The binder covers a mostly helical surface of an RNA polymerase sigma subunit from Paenibacillaceae. Along it, acidic side chains alternate with hydrophobic ones, with arginines at either end and a tryptophan and tyrosine to one side. All structures and binding effects here come from computation, and none has been measured.

Target sequence: MGTCAVDIEKGSREYTVKYALNTVGGVRRLLRDIHRLRSARFERGDYAASDILLDLDTAIQRANLTVRQRQAVYYVYEEDMRHEDAAGVVGVDRSAITKLLDRALERIATVYSEWNYGEVIATYTEEIENTNEEGDE

Starting binder, 72 residues: QPRRFRFSPAEEAEFERRLTREAALYGSRENAIEFVEHQIERLENPDAPPRLQAFRASQLRAAYRILRRLRQ

A model of the two together, with the target as the first chain:
Amino acid sequence: MGTCAVDIEKGSREYTVKYALNTVGGVRRLLRDIHRLRSARFERGDYAASDILLDLDTAIQRANLTVRQRQAVYYVYEEDMRHEDAAGVVGVDRSAITKLLDRALERIATVYSEWNYGEVIATYTEEIENTNEEGDE
Amino acid sequence: QPRRFRFSPAEEAEFERRLTREAALYGSRENAIEFVEHQIERLENPDAPPRLQAFRASQLRAAYRILRRLRQ
């Protein structure tokens, strides 16, 4: 446990997201949420986020992404770069980064389809807006 | 099971490294053991999804190696 957060007096609410990982859209949404998913490992008393992350790693490994596709996924989703900035770092134009991502996500979704792996559900915690602060309850 | 649904030795080693790292996030040795035991239960569940069944032996070997080290 690298960080310990004591949750005293915070206002919070749970919400769920469903990811249809056998589709490009579901994989894209999961990757867009990757940092939230990683944080969820420390916010809940269950293993669901870790299970999803372990399976995602295996799916990416089996997707046989090209070097450029791996780079595009890393800079856009791990480093949260805008497409134009990621393109500059990778050394391609902006339209090429979009195509690299689309193909990478398709390959990942294909792995999940071959696994007959469908919808997963992640539960996240959202802090309630502090302008209406009732966190002392 | 077709060979394309099994980890190569290198893939199994990589899975073992990832599982070790994930278990370590839970802090104490006791918590890491519980997490690895959870993975074993997930893999041995008769209702486990096909993807878990396809790689089950490789993942279980890795999980038991980690568990043995943690219990030492």

Binder helix 1 faces the target's R41, F42, Y47, S50, L54, D57, Q61 and R62. Helix 2 lies across Y47 to D55, and helix 3 reaches W115 to Y117. Each round makes swaps in the reference, the best design so far, and is judged against it.

## Round 1: Y26M + H38K

Y26M + H38K is predicted to destabilize the complex severely. In the reference, both binder rings rest against target Y47, while Y26 hydrogen-bonds to target S50 and H38 to D51. The variant has no reliable docked structure. Two flexible chains probably cannot replace rings that supply both shape and polar contacts.

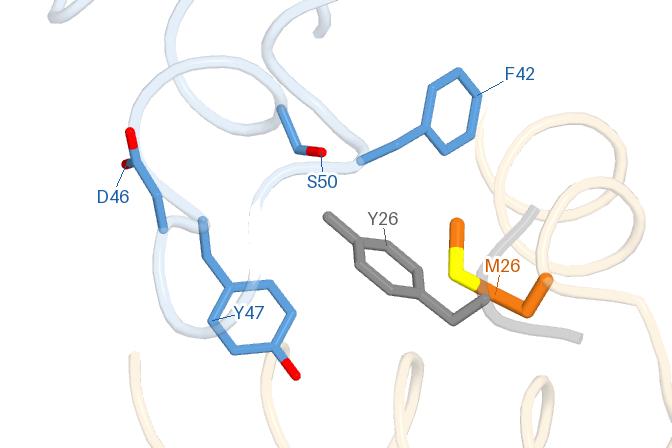
Y26M near target Y47 and S50, with the old side chain gray, the new one orange and target residues blue. Throughout, dashed lines are the polar contacts of just the one model drawn; some don't hold up in repeat predictions, and the text doesn't count them.

## Round 2: L19F + P50T

L19F + P50T ranks worse. Binder position 19 only grazes target L54 with either side chain, but threonine at 50 gives up most of proline's contact with target N116. Elsewhere, binder E22 and F35 slip off L54, and L25 off R41, suggesting a looser fit overall.

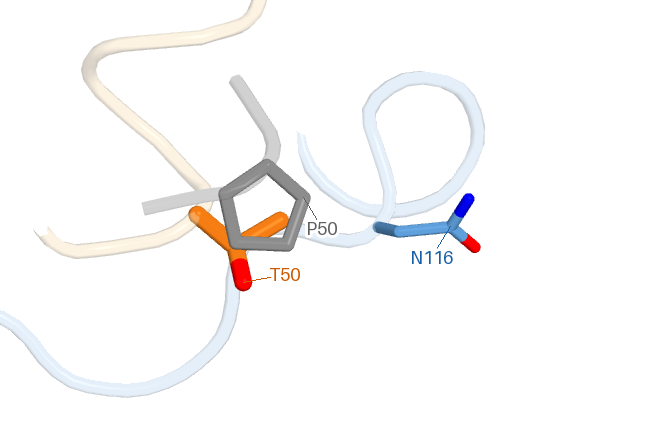
P50T beside target N116, with the old binder laid onto the new pose.

## Round 3: F35K + Q39A

F35K + Q39A is predicted to impair binding greatly. Binder F35 covers target Y47, S50 and L54, and Q39 touches L54 while hydrogen-bonding to D51. The variant's placement is uncertain, plausibly because lysine brings charge to a largely hydrophobic patch and alanine cannot form that bond.

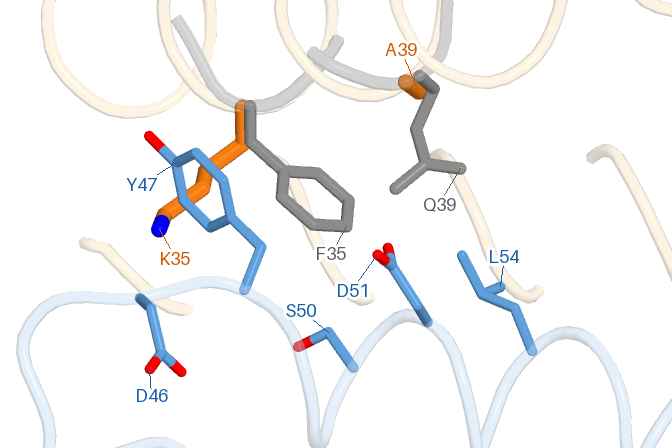
F35K + Q39A laid onto the earlier pose, near target Y47, S50, D51 and L54.

## Round 4: E22M + N31K

E22M + N31K ranks far worse. Binder E22 forms a salt bridge with target R41 and a hydrogen bond with S50. Methionine fills the space between R41, S50 and L54 but makes neither bond, while position 31 stays at the fringe of target Y47. The lost polar contacts are the likelier cause, though several other contacts also disappear.

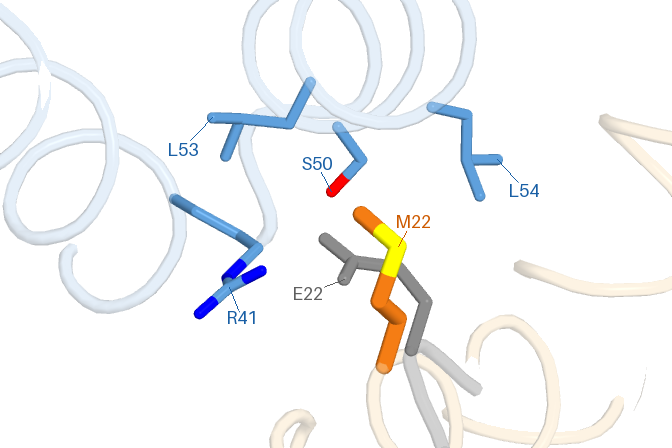
E22M among target R41, S50, L53 and L54.

## Round 5: E22I + L25I

With E22I + L25I, predicted binding is greatly impaired. Of glutamate's contacts, isoleucine keeps only target L54. At binder position 25, isoleucine hardly reaches target R41 and F42, which leucine lies against. Branching close to the backbone may keep both new side chains from extending far enough.

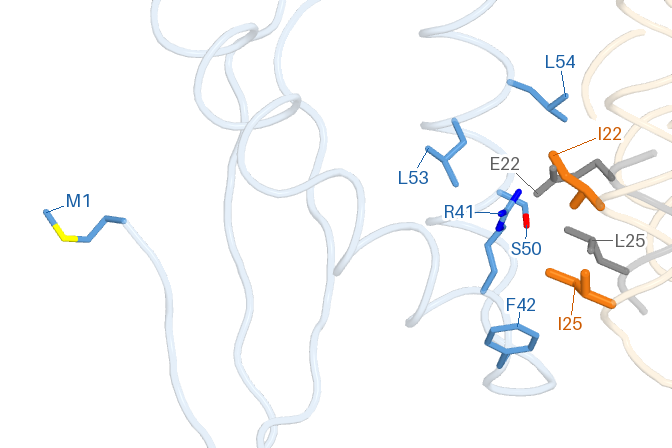
E22I + L25I near target R41, F42, S50 and L54.

## Round 6: R18M + R42H

R18M + R42H is predicted to destabilize the complex strongly. Methionine still touches target D57 but cannot keep R18's salt bridge. Histidine, shorter than arginine and mostly neutral, loses both of binder R42's bridges, to target D51 and D55. This acidic stretch seems to need positive partners.

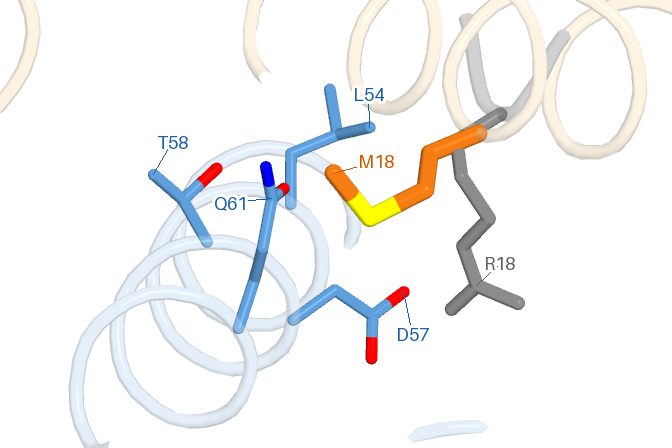
R18M beside target L54, D57, T58 and Q61.

## Round 7: G27L + P50L

G27L + P50L ranks about level with the reference and is not kept. Binder position 27 has no lasting target contact either way. Leucine at 50 trades target N116 for W115, which binder F5 now also touches. These gains may offset the loss of Y26's hydrogen bond and F35's contact with target L54.

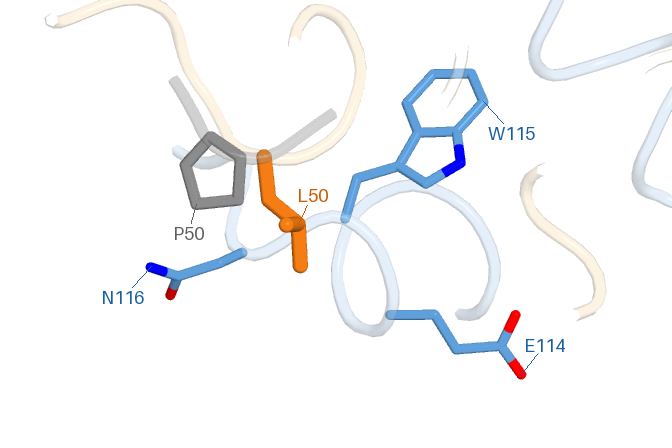
P50L near target E114, W115 and N116.

## Round 8: L25W + F35V

L25W + F35V ranks far worse, and the model cannot place the variant with confidence. Tryptophan may crowd target R41 and F42, where leucine fits, while valine is probably too small to span Y47, S50 and L54. Staying hydrophobic at both positions is not enough.

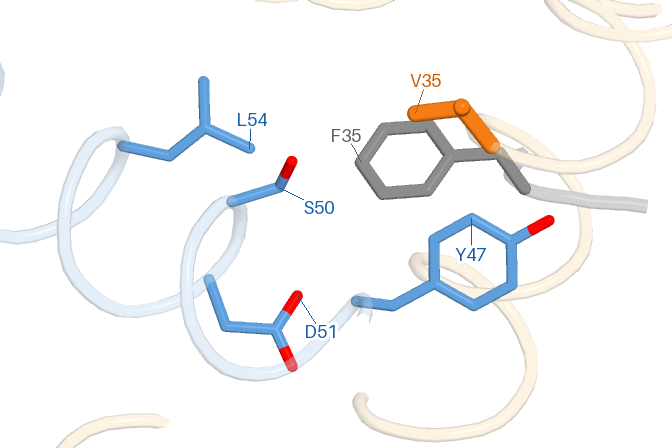
F35V facing target Y47, S50, D51 and L54.

## Round 9: E22A + R42Q

E22A + R42Q is predicted to impair binding severely. It removes the charges that pair with target R41, D51 and D55, and no dependable pose remains. Glutamine can donate hydrogen bonds, but is probably a poor substitute for arginine between two aspartates.

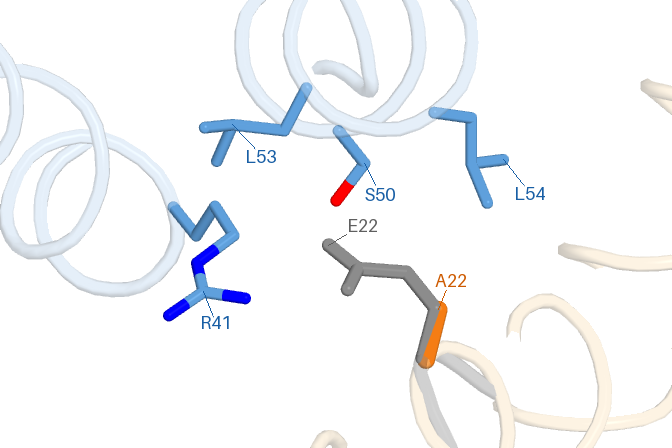
E22A laid onto the earlier pose, near target R41, S50 and L54.

## Round 10: F7Y + E22K

For F7Y + E22K, the prediction is a greatly destabilized complex, with its geometry unresolved. Tyrosine adds a hydroxyl to the binder ring that rests on target T58. Lysine puts a positive charge where glutamate pairs with target R41, so repulsion is a plausible contributor.

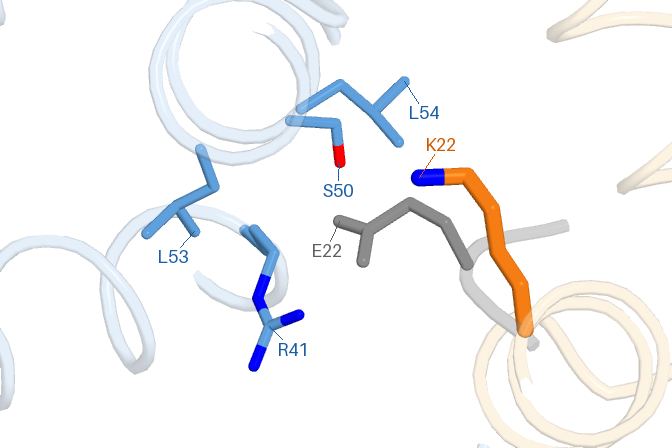
E22K laid onto the earlier pose, near target R41, S50 and L54.

## Round 11: F5L + P49K

F5L + P49K is predicted to improve binding and becomes the reference. Binder position 5 only brushes target R62, before and after. P49 has no lasting target contact, whereas lysine hydrogen-bonds to the backbone of target E119. That added reach may explain the gain, which comes despite binder R51 losing its salt bridge to target D55.

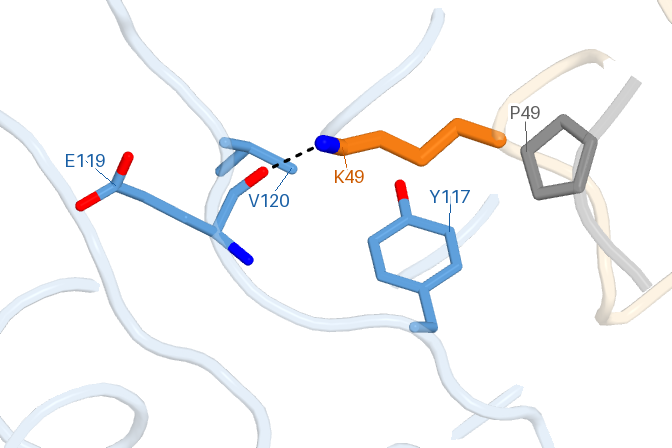
P49K beside target Y117, E119 and V120.

## Round 12: E22P + F35L

E22P + F35L ranks far worse than the new reference and yields no trustworthy pose. Proline removes the bonds to target R41 and S50 and may distort binder helix 1. Leucine lacks the broad, flat face that F35 presents to target Y47, S50 and L54.

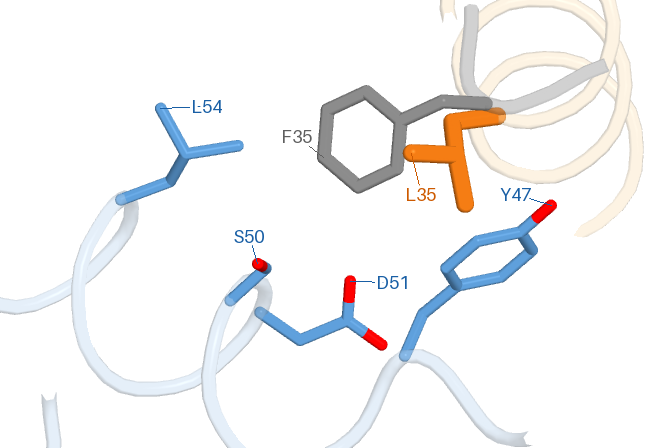
F35L laid onto the earlier pose, near target Y47, S50 and L54.

## Round 13: F15W + R18K

F15W + R18K leaves predicted binding essentially unchanged, so the reference stays. Tryptophan gains a hydrogen bond to target T58, which phenylalanine scarcely reaches. Lysine remains against target D57 but loses the salt bridge. The effects may cancel, or that bridge may matter little, which would shift suspicion in round 6 toward R42H.

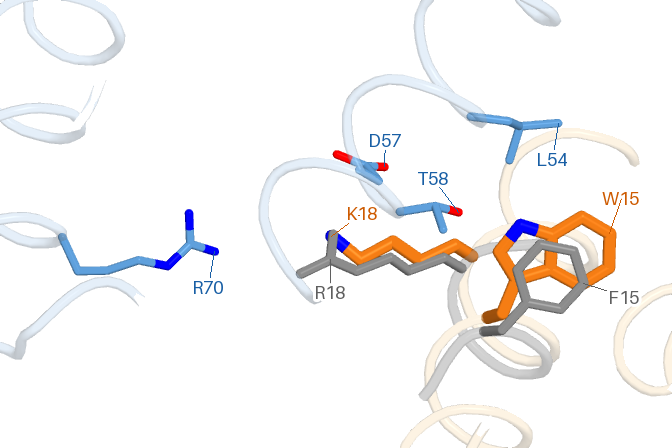
F15W + R18K near target L54, D57, T58 and R70.

## Round 14: R42F + K49F

R42F + K49F is predicted to destabilize the complex greatly, and the binder's position becomes uncertain. Phenylalanine can neither pair with target D51 and D55 nor donate lysine's hydrogen bond to the E119 backbone. Both sites appear to suit long, polar side chains.

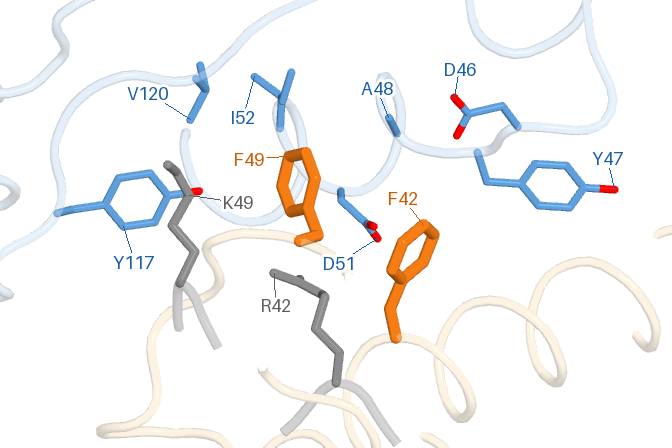
R42F + K49F near target Y47, D51, Y117 and V120.

## Round 15: F7L + F55Q

F7L + F55Q ranks better and is carried forward as the reference. Binder F7, by now touching target T58 and R62, becomes a leucine that keeps only R62. At binder position 55, glutamine keeps target W115 and lets go of R62. These reduced contacts do not explain the gain.

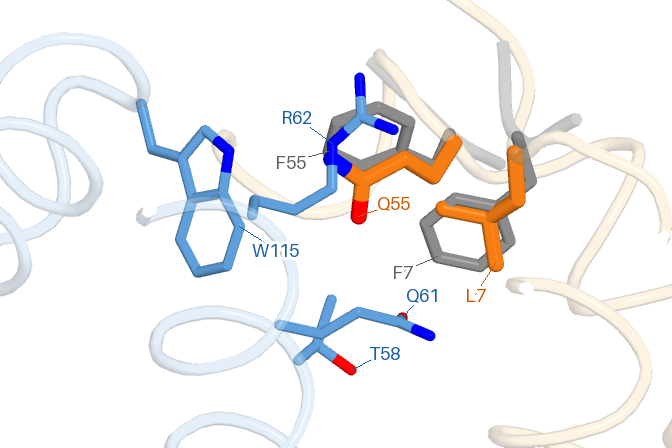
F7L + F55Q near target T58, Q61, R62 and W115.

## Round 16: L7E + F35D

L7E + F35D is predicted to impair binding greatly, with no convincing docked structure. Glutamate could in principle pair with target R62, which L7 touches. Aspartate, however, replaces the ring over target Y47, S50 and L54 with a short, charged group near acidic D51, probably an unfavorable exchange.

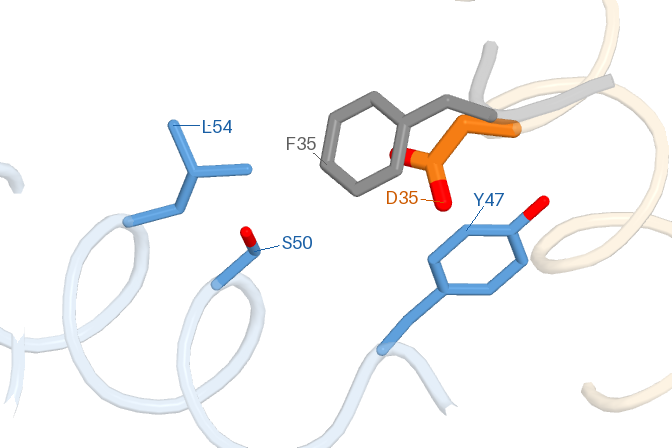
F35D laid onto the earlier pose, near target Y47, S50 and L54.

## Round 17: L7Q + Y26I

L7Q + Y26I ranks far worse. Glutamine only skims target T58 and R62, and isoleucine loses both tyrosine's contact with target Y47 and its hydrogen bond to S50. As in round 1, the result suggests that the ring and hydroxyl matter.

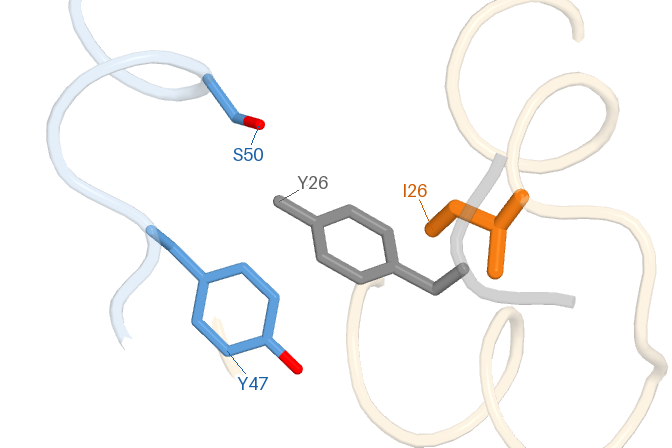
Y26I beside target Y47 and S50.

## What this target wants

The best design is the round 15 reference, carrying F5L + F7L + P49K + F55Q. It ranks far better than the start, and its predicted interface is confident.

Final sequence: QPRRLRLSPAEEAEFERRLTREAALYGSRENAIEFVEHQIERLENPDAKPRLQAQRASQLRAAYRILRRLRQ

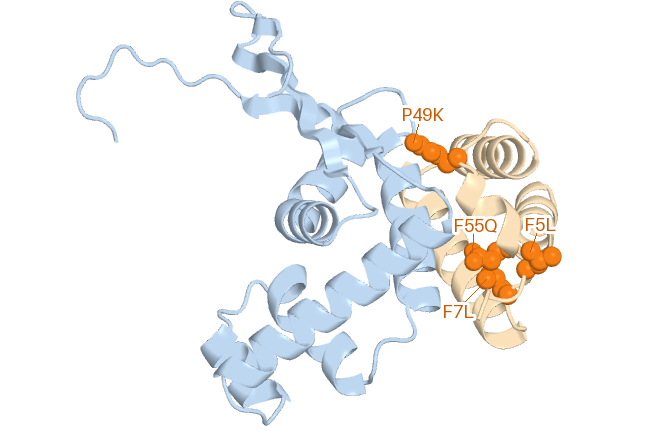
The final complex, with the target pale blue, the binder pale orange and the changed side chains as orange spheres.

Because swaps come in pairs, each position's role is inferred. The predictions favor an aromatic center, with binder F35 over target Y47, S50 and L54, Y26 bonded to S50, and H38 and Q39 bonded to D51. Around it they favor matched charges: binder E22 against target R41, and binder R42 against D51 and D55. Every variant replacing E22, F35 or R42 ranks far worse.

Binder L25 suits target R41 and F42, while E11 and R18 pair with target R62 and D57. Binder R51, bridged to D55 again in the final model, also lies against target W115 and Y117.

The edges allow more change. There the predictions favor leucines at binder positions 5 and 7, a lysine at 49 that reaches the E119 backbone, and glutamine at 55 beside W115. They argue against shrinking or charging the central rings, reversing the charge at 22, and trading the salt bridges at 22 and 42 for hydrophobic bulk.